# Mutating an antibody Fv against ribonuclease VapC46

The target is ribonuclease VapC46 from Mycobacterium tuberculosis.

Target sequence: MAAIYLDSSAIVKLAVREPESDALRRYLRTRHPRVSSALARAEVMRALLDKGESARKAGRRALAHLDLLRVDKRVLDLAGGLLPFELRTLDAIHLATAQRLGVDLGRLCTYDDRMRDAAKTLGMAVIAPS

Starting Fv, numbered sequentially along each chain: VH: QVQLVQSGAEVKKPGASVKVSCKASGYTSTSGAMNWMRQAPGQGLEWMGWILPGAGVTTYADKFQGRVTFTLDTSISTAYMELSRLRSDDTAVYYCARDVESPGDDGIYEAIWGQGTLVTVSS VL: DVVMTQSPLSLPVTLGQPASISCRSSQSFVDDGFGQLLHWYLQKPGQSPQLLIYLVSKRASGVPDRFSGSGSGTDFTLKISRVEAEDVGVYYCMQMLGMRLTFGQGTKLEIK

Backbone model:
């Protein structure tokens, strides 16, 4: 089974009901492993700061369903060299983490156009269920 | 059909290291994660971590972080678990286990366990 | 972080009678469309664990229909409608969360 990598844009849809949320949950229901970066702990919770405690609880539950890979020196070094130049640091860390999965990476799941385009340039298969 | 065959029993002194092998047969390269568990005498099962079979990405349980290393030799379909700085409370049967055919499309789920490897740590 | 608590830890049963084993998770996981990755294993004397029930209630291949699983949230139950001699061993519940596995303490089933 190839891994599904979710960035924070995808994880937030698991916590907050949005038009794509049902399709995303259905896509993920039987797919394992589900992985992301340890960064998602901060990114998801910050995205939910102004949504109330119910949303923050849902965010913690969504994160608990994923294996959150450590941000170590190797990932940071890879992220620091990723192109294109306009990649934001946190996006580059996600892509570097996904890139470390190598042949174990099945799909990168994102709803961010910039992330999608960078991932495709890196040769990753990208999905955004809707 | 997938089978997992582990290396034989080992006796080690405190402070040494042990490397347990787990050879898989009858599987494809698209198989799921390899998990490692242990079971101390008279005790329950304890998860140690997993390794993905392709690029070898690992996650270790917090208790074992820093002492355990999982590796693969894909040319002989073999996974390894190495535990260092052994203590007497590391005496246990060590198991490898993996999922075969995720329950995705057909809903069938199988779990395959190796036979176990007894590691005894004594002075 | 997740703790799985089984009850009872020792379960003597008369042949042919029903048996029930409880498993409680320290954290509540509402079914958000992901399914609950809660499994039951039997470890017969001298053997490796073998899968009985997966995804709370689905029987693994070759498992007799006298075994059933149920539950949700934090509370899960394995039932055996009629205990047979071959059912002796230690039963474990196990939850997978974020690819991390957590086992209950085990329930030793014995024939009286």
């Amino acid at each position: 089974m190839a891994a599904i990598y979710l960035d924070s844009s995808a994880i937030v849809k698991l916590a907050v009901r949005e038009p794509e949320s049902d399709a995303l949950r259905r896509y993920l229901r039987t797919r394992h492993p589900r992985v992301s970066s340890a960064l998602a702990r901060a990114e998801v919770m910050r995205a939910l700061l102004d949504k109330g405690e119910s949303a923050r609880k849902a965010g913690r539950r969504a994160l608990a369903h994923l294996d959150l890979l450590r941000v170590d020196k190797r990932v940071l070094d890879l992220a620091g060299g990723l192109l294109p130049f306009e990649l934001r640091t946190l996006d580059a860390i996600h892509l570097a983490t996904a890139q470390r999965l190598g042949v174990d990476l099945g799909r990168l799941c994102t709803y961010d156009d910039r992330m999608r385009d960078a991932a495709k340039t890196l040769g990753m298969a990208v999905i955004a269920p809707s | 059909q997938v089978q997992l065959v582990q290396s034989g029993a080992e006796v080690k002194k405190p402070g040494a290291s042990v490397k347990v092998s787990c050879k898989a047969s009858g599987y494809t390269s698209t198989s799921g994660a390899m998990n490692w568990m242990r079971q101390a005498p008279g005790q329950g099962l304890e998860w140690m971590g997993w390794i993905l079979p392709g690029a070898g990405v690992t996650t270790y349980a917090d208790k074992f972080q820093g002492r355990v290393t999982f590796t693969l030799d894909t040319s002989i379909s073999t996974a390894y678990m190495e535990l260092s700085r052994l203590r007497s409370d590391d005496t246990a049967v060590y198991y490898c286990a993996r999922d075969v055919e995720s329950p995705g499309d057909d809903g069938i789920y199988e779990a395959i366990w190796g036979q176990g490897t007894l590691v005894t740590v004594s002075s | 972080d997740v703790v799985m608590t089984q009850s009872p830890l020792s379960l003597p049963v008369t042949l042919g009678q029903p048996a029930s084993i409880s498993c409680r998770s320290s954290q509540s996981f509402v079914d958000d469309g992901f399914g609950q990755l809660l499994h039951w294993y039997l470890q017969k004397p001298g053997q490796s664990p073998q899968l009985l029930i997966y995804l709370v209630s689905k029987r693994a291949s070759g498992v007799p229909d006298r075994f059933s699983g149920s539950g949700s949230g934090t509370d899960f139950t394995l039932k055996i409608s009629r205990v047979e001699a071959e059912d002796v061993g230690v039963y474990y519940c196990m939850q997978m969360l974020g690819m991390r596995l957590t086992f209950g303490q085990g329930t030793k089933l014995e024939i009286k």

Every structure and binding outcome here comes from computation, not measurement.

## Heavy Pro53Gln and Gly104Gln

Q: Heavy Pro53 grazes target Asp104, and heavy Gly104 has no stable contact. Does changing both to glutamine leave predicted affinity intact?

A: No, predicted affinity drops sharply. The Fv cannot be placed reliably, so contacts offer no explanation. Losing a rigid proline or a flexible glycine may distort the loops.

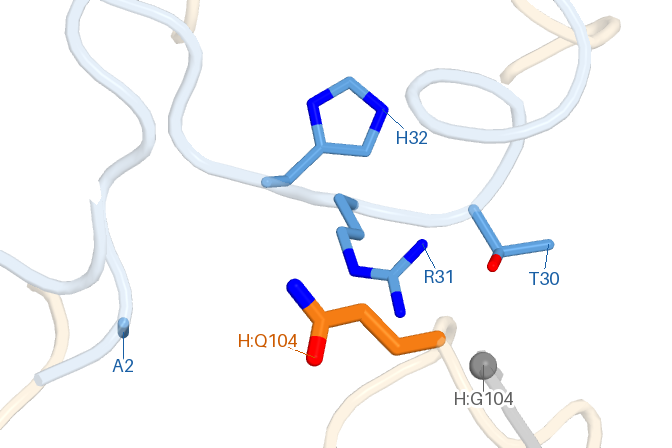
Heavy Gly104Gln near target Ala2, Thr30, Arg31 and His32, with the old side chain gray, the new orange and the target blue. The close-ups each come from a single predicted structure, whose polar contacts are dashed; the discussion ignores those that don't recur across predictions.

## Light Gly33Ile

Q: Light Gly33, in CDR-L1, only brushes target Arg25 and Arg29. With isoleucine there, is modelled binding tightened or loosened?

A: Tightened, by the look of the prediction, and the mutation is kept. Isoleucine rests against target Leu14, Arg25, Arg61 and Ala62. Covering this helical surface, including the nonpolar stems of the arginines, probably outweighs the lost salt bridge between light Asp32 and target Arg61.

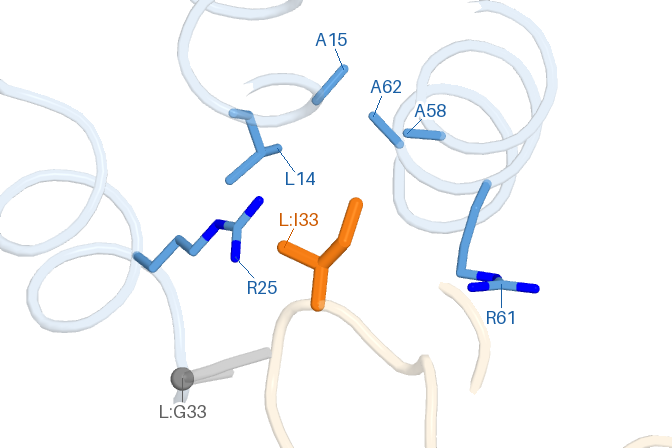
Light Gly33Ile, old binder overlaid on the new pose, with target Leu14, Arg25, Arg61 and Ala62.

## Heavy Leu52Lys and light Phe34Asn

Q: Heavy Leu52 touches target Pro33 and Asp104; light Phe34 lies against target Leu14, Arg25, Leu28, Arg29, Arg34 and His65. Are lysine and asparagine, respectively, predicted to improve on the best design so far?

A: No, they are a large step backward, and no trustworthy pose emerges. Either polar replacement could disrupt hydrophobic packing.

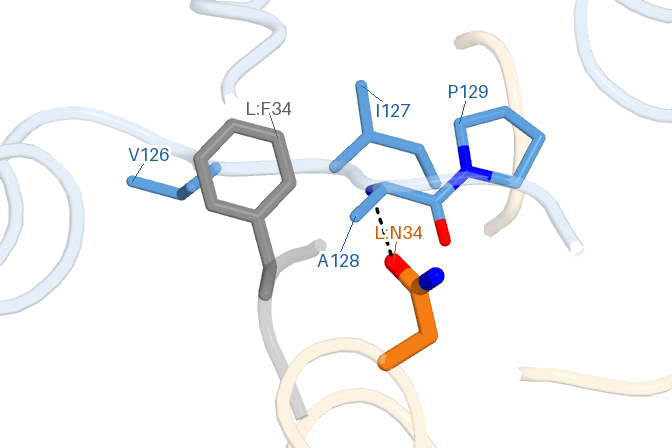
Light Phe34Asn, old binder overlaid, with target Val126, Ile127, Ala128 and Pro129.

## Heavy Ser31Ala and Ala55Tyr

Q: Heavy Ser31 skims target Met1 and Ala2. Heavy Ala55 touches target Leu101 and hydrogen-bonds through its backbone to target Asp104. Is predicted binding impaired by Ser31Ala with Ala55Tyr?

A: Yes, badly. The new alanine meets target Ala2 and the tyrosine adds a hydrogen bond to target Arg100, but heavy Trp50 loses target Asp67. Tyrosine's bulk may displace CDR-H2, though neither mutation is tested alone.

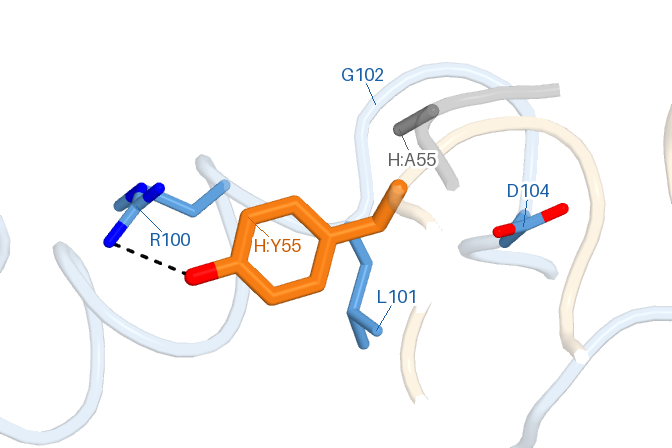
Heavy Ala55Tyr with target Arg100, Leu101 and Asp104.

## Heavy Pro53Leu and Glu101Tyr

Q: Heavy Pro53 grazes target Asp104, and heavy Glu101 leans on target Met1. Would swapping in leucine and tyrosine be a predicted upgrade for binding?

A: No, more of a wash, so neither is kept. Leucine stays peripheral, while tyrosine contacts target His32 and makes a backbone hydrogen bond with it. Gains and losses seem to cancel.

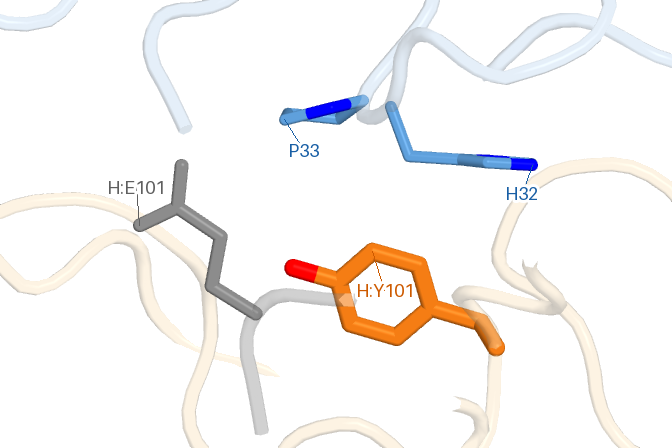
Heavy Glu101Tyr, old binder overlaid, with target His32 and Pro33.

## Heavy Glu101Gln and light Ile33Gly

Q: Heavy Glu101 touches target Met1, and light Ile33 covers the patch around target Leu14. Is computed binding lower or higher after they become glutamine and glycine?

A: Lower. Glutamine holds no lasting contact, and glycine only brushes target Arg25 and Arg29. The reversion is the likelier cause, since it undoes an earlier gain.

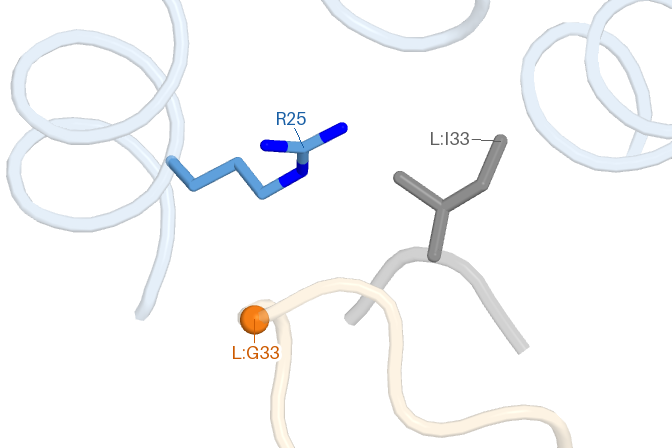
Light Ile33Gly, old binder overlaid, with target Arg25.

## Heavy Thr58Val and light Ile33Asp

Q: Heavy Thr58 just reaches target Leu69, while light Ile33 sits among target Leu14, Arg25, Arg61 and Ala62. Do Thr58Val and Ile33Asp leave predicted affinity intact?

A: No, it falls steeply in the model. Neither new residue engages the target consistently. Despite the nearby arginines, aspartate is probably too short and polar for this patch.

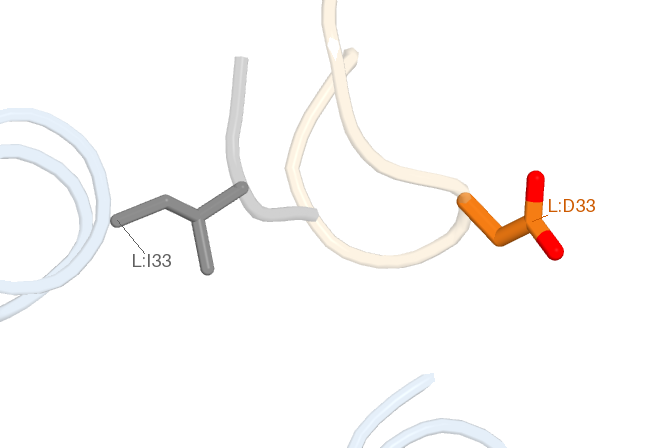
Light Ile33Asp, old binder overlaid, with no target residue close enough to draw.

## Heavy Leu52Phe and light Phe34Leu

Q: Heavy Leu52 meets target Pro33 and Asp104, and light Phe34 spans the surface around target Leu28. With Leu52Phe and Phe34Leu, is modelled binding tightened or loosened?

A: Greatly loosened, by the look of the prediction. Heavy Phe52 adds target Leu101, but light Leu34 no longer packs against target Leu28 or Arg29. The smaller side chain may cover too little, although CDR-H2 also loses hydrogen bonds.

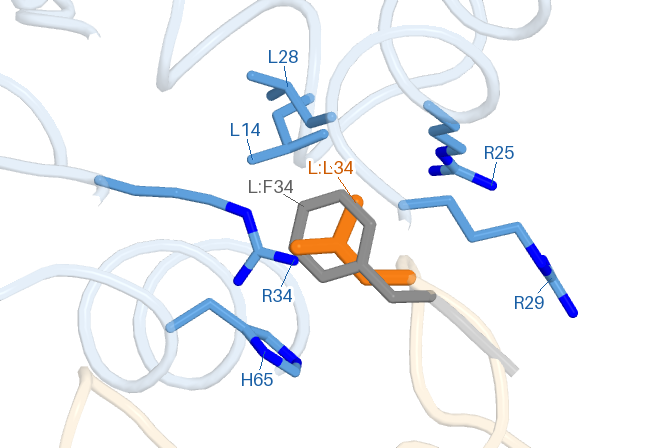
Light Phe34Leu with target Leu14, Arg25, Leu28, Arg29, Arg34 and His65.

## Light Ile33Val

Q: Light Ile33 contacts target Leu14, Arg25, Arg61 and Ala62. Is valine, one carbon smaller, predicted to improve on the best design so far?

A: No, it is probably a step backward. Valine keeps those partners and adds target His65, but neighboring light Phe34 loses target Leu14, perhaps reflecting a less snug fit.

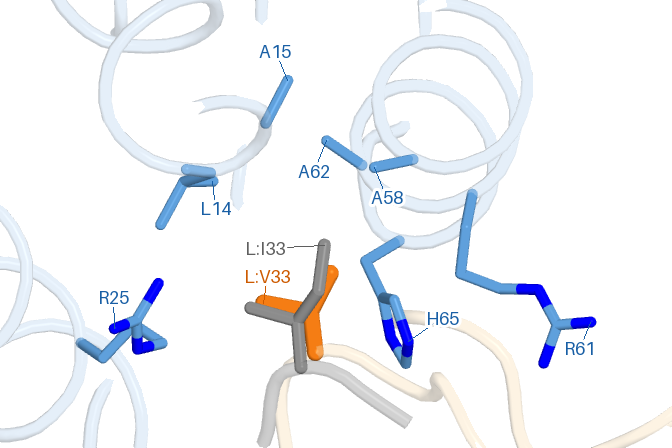
Light Ile33Val with target Leu14, Arg25, Arg61, Ala62 and His65.

## Heavy Ala33Val and Ala55Ser

Q: Heavy Ala33, in CDR-H1, has no regular partner; heavy Ala55 contacts target Leu101 and Asp104. Is predicted binding impaired by Ala33Val with Ala55Ser?

A: Not at all; the model has it enhanced, and both are carried forward. Valine reaches target Pro33, while serine keeps alanine's contacts and adds a hydrogen bond to target Asp104. Either the extra nonpolar surface or the small hydroxyl donor could be responsible.

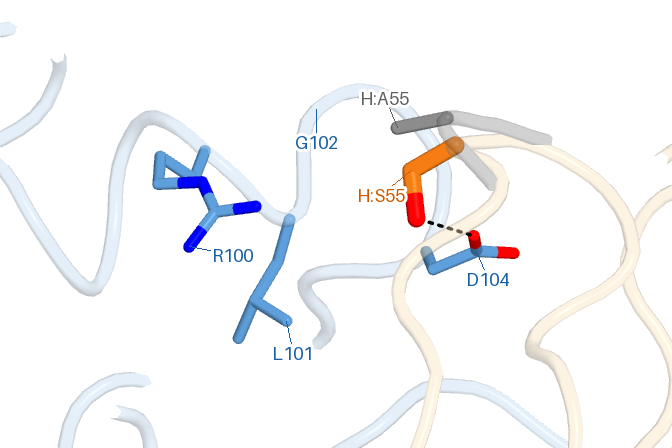
Heavy Ala55Ser with target Arg100, Leu101 and Asp104.

## Heavy Leu52Phe and Pro53Thr

Q: Heavy Leu52 rests on target Pro33 and Asp104, and heavy Pro53 skims the latter. Suppose they become phenylalanine and threonine. Is that a predicted upgrade for binding?

A: No, about even, and neither is kept. The ring adds target Ala3, Val35 and Leu101, while threonine stays marginal. Phenylalanine seems tolerated here, which points to light Phe34Leu in the earlier pairing.

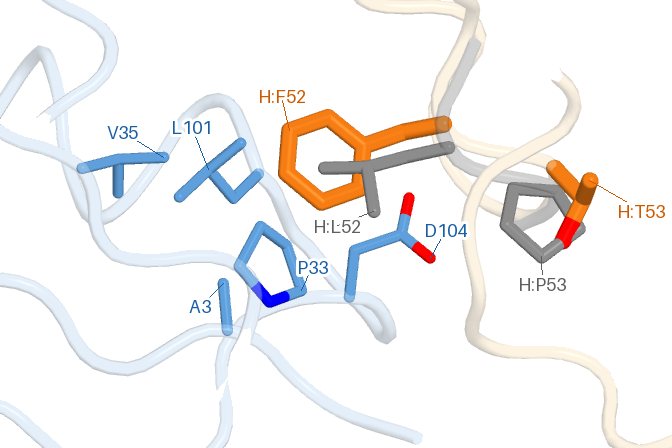
Heavy Leu52Phe and Pro53Thr with target Ala3, Pro33, Val35, Leu101 and Asp104.

## Heavy Trp50Arg and Val57Tyr

Q: Heavy Trp50 lies against target Pro33 and Asp67, and heavy Val57 against target Leu69 and Leu101. Is computed binding lower or higher after Trp50Arg and Val57Tyr?

A: Much lower. Arginine finds no stable partner, even in acidic target Asp67. Tyrosine touches target Asp67 and Leu69 but not Leu101. Lost hydrophobic packing at either position is a plausible cause.

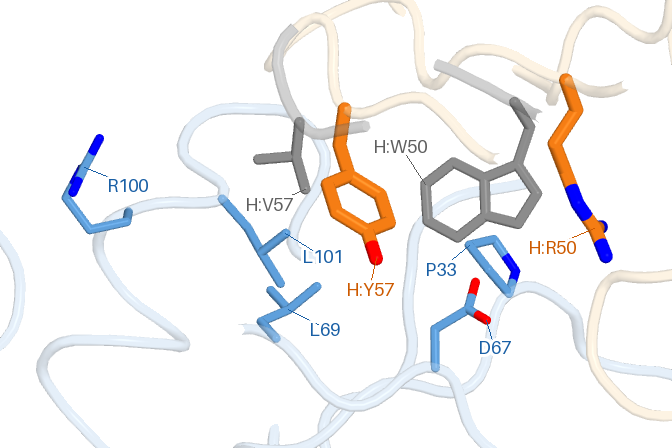
Heavy Trp50Arg and Val57Tyr with target Pro33, Asp67, Leu69 and Leu101.

## Light Ile33Gln and Phe34Glu

Q: Light Ile33 and Phe34 together cover target Leu14, Arg25, Leu28, His65 and their neighbors. Do glutamine and glutamate leave predicted affinity intact?

A: No, predicted affinity drops heavily, and the pose shifts. Glutamine retains only target Arg25; glutamate touches target His65 and forms a salt bridge with target Arg34. That charge pair apparently cannot replace broad nonpolar contact.

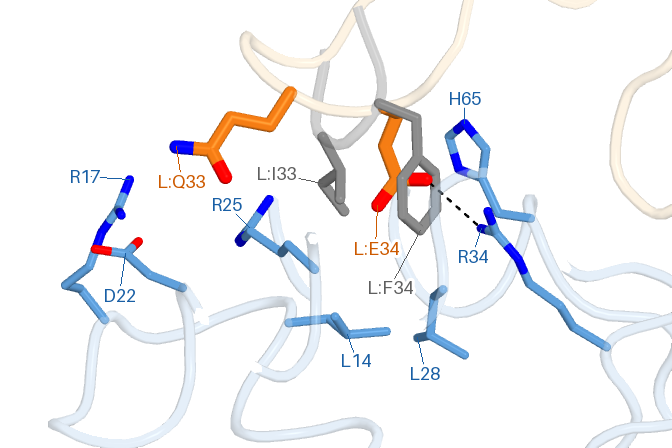
Light Ile33Gln and Phe34Glu with target Leu14, Arg25, Leu28, Arg34 and His65.

## Light Met96Glu

Q: Light Met96, in CDR-L3, rests on target His32. With glutamate there, is modelled binding tightened or loosened?

A: Seemingly neither, so methionine stays. Glutamate hardly reaches the histidine. That contact may be dispensable, or offset by a new salt bridge between light Asp31 and target Lys57.

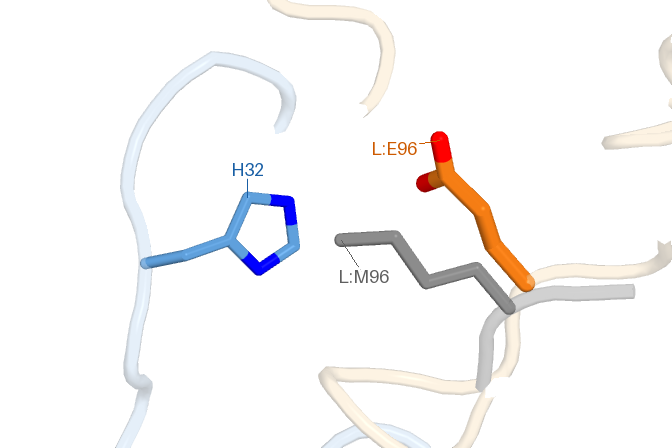
Light Met96Glu with target His32.

## Heavy Glu101Gln and light Leu101Tyr

Q: Neither heavy Glu101 nor light Leu101 now holds a persistent target contact. Are glutamine and tyrosine predicted to improve on the best design so far?

A: Yes, an improvement, and both are kept. Neither makes a steady contact itself, so the effect may be indirect, perhaps through loop positioning. Light Arg100 gains hydrogen bonds to the backbone of target Ala64 and Leu66, and heavy Trp50 regains one to target Asp67.

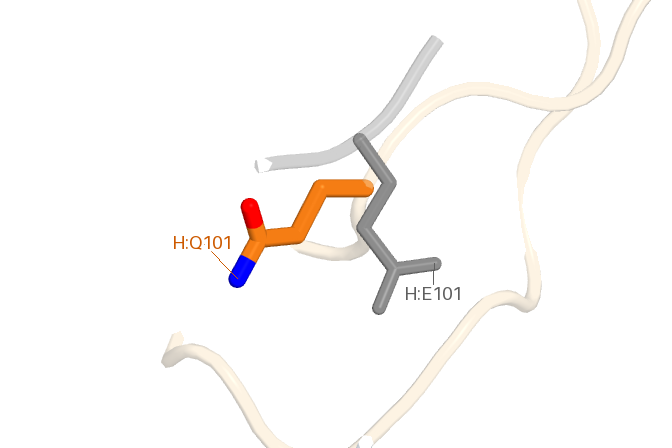
Heavy Glu101Gln, old binder overlaid, with no target residue close enough to draw.

## What the predictions favor

The best design overall carries heavy Ala33Val, Ala55Ser and Glu101Gln with light Gly33Ile and Leu101Tyr. It is predicted to bind far better than the start, with a confidently modelled interface.

Final sequence: VH: QVQLVQSGAEVKKPGASVKVSCKASGYTSTSGVMNWMRQAPGQGLEWMGWILPGSGVTTYADKFQGRVTFTLDTSISTAYMELSRLRSDDTAVYYCARDVQSPGDDGIYEAIWGQGTLVTVSS VL: DVVMTQSPLSLPVTLGQPASISCRSSQSFVDDIFGQLLHWYLQKPGQSPQLLIYLVSKRASGVPDRFSGSGSGTDFTLKISRVEAEDVGVYYCMQMLGMRYTFGQGTKLEIK

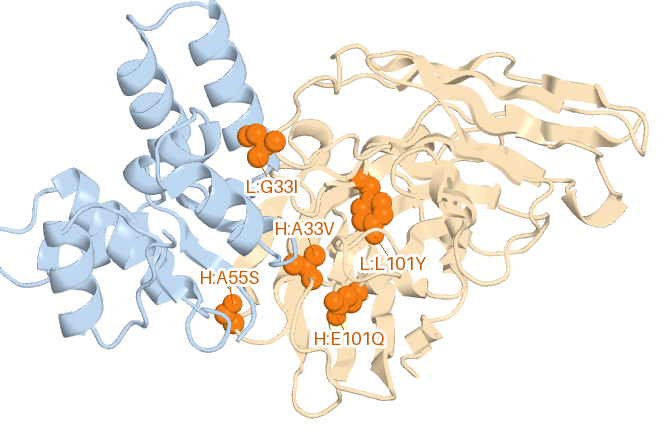
The final complex, with the target pale blue, the binder pale orange and mutated side chains as orange spheres.

The predictions most clearly favor hydrophobic coverage of the target helices around Leu14, Leu28 and His65. Isoleucine does best among the residues tried at light 33. Phenylalanine appears preferred at light 34, though its replacements all come with another mutation.

On the heavy chain, they favor Val33, Trp50, Leu52 and Val57 against target Pro33, Asp67, Leu69 and Leu101, with a small hydrogen-bond donor at heavy 55 facing target Asp104. In CDR-L3, light Leu97 and Met99 add packing, and light Arg100 forms a salt bridge with target Asp67. Heavy 53 and light 96 tolerate some change, and heavy 52 accepts an aromatic ring.

The models argue against polar or charged replacements at the main hydrophobic positions, even beside an opposite charge, and possibly against bulk at heavy 55 and 57.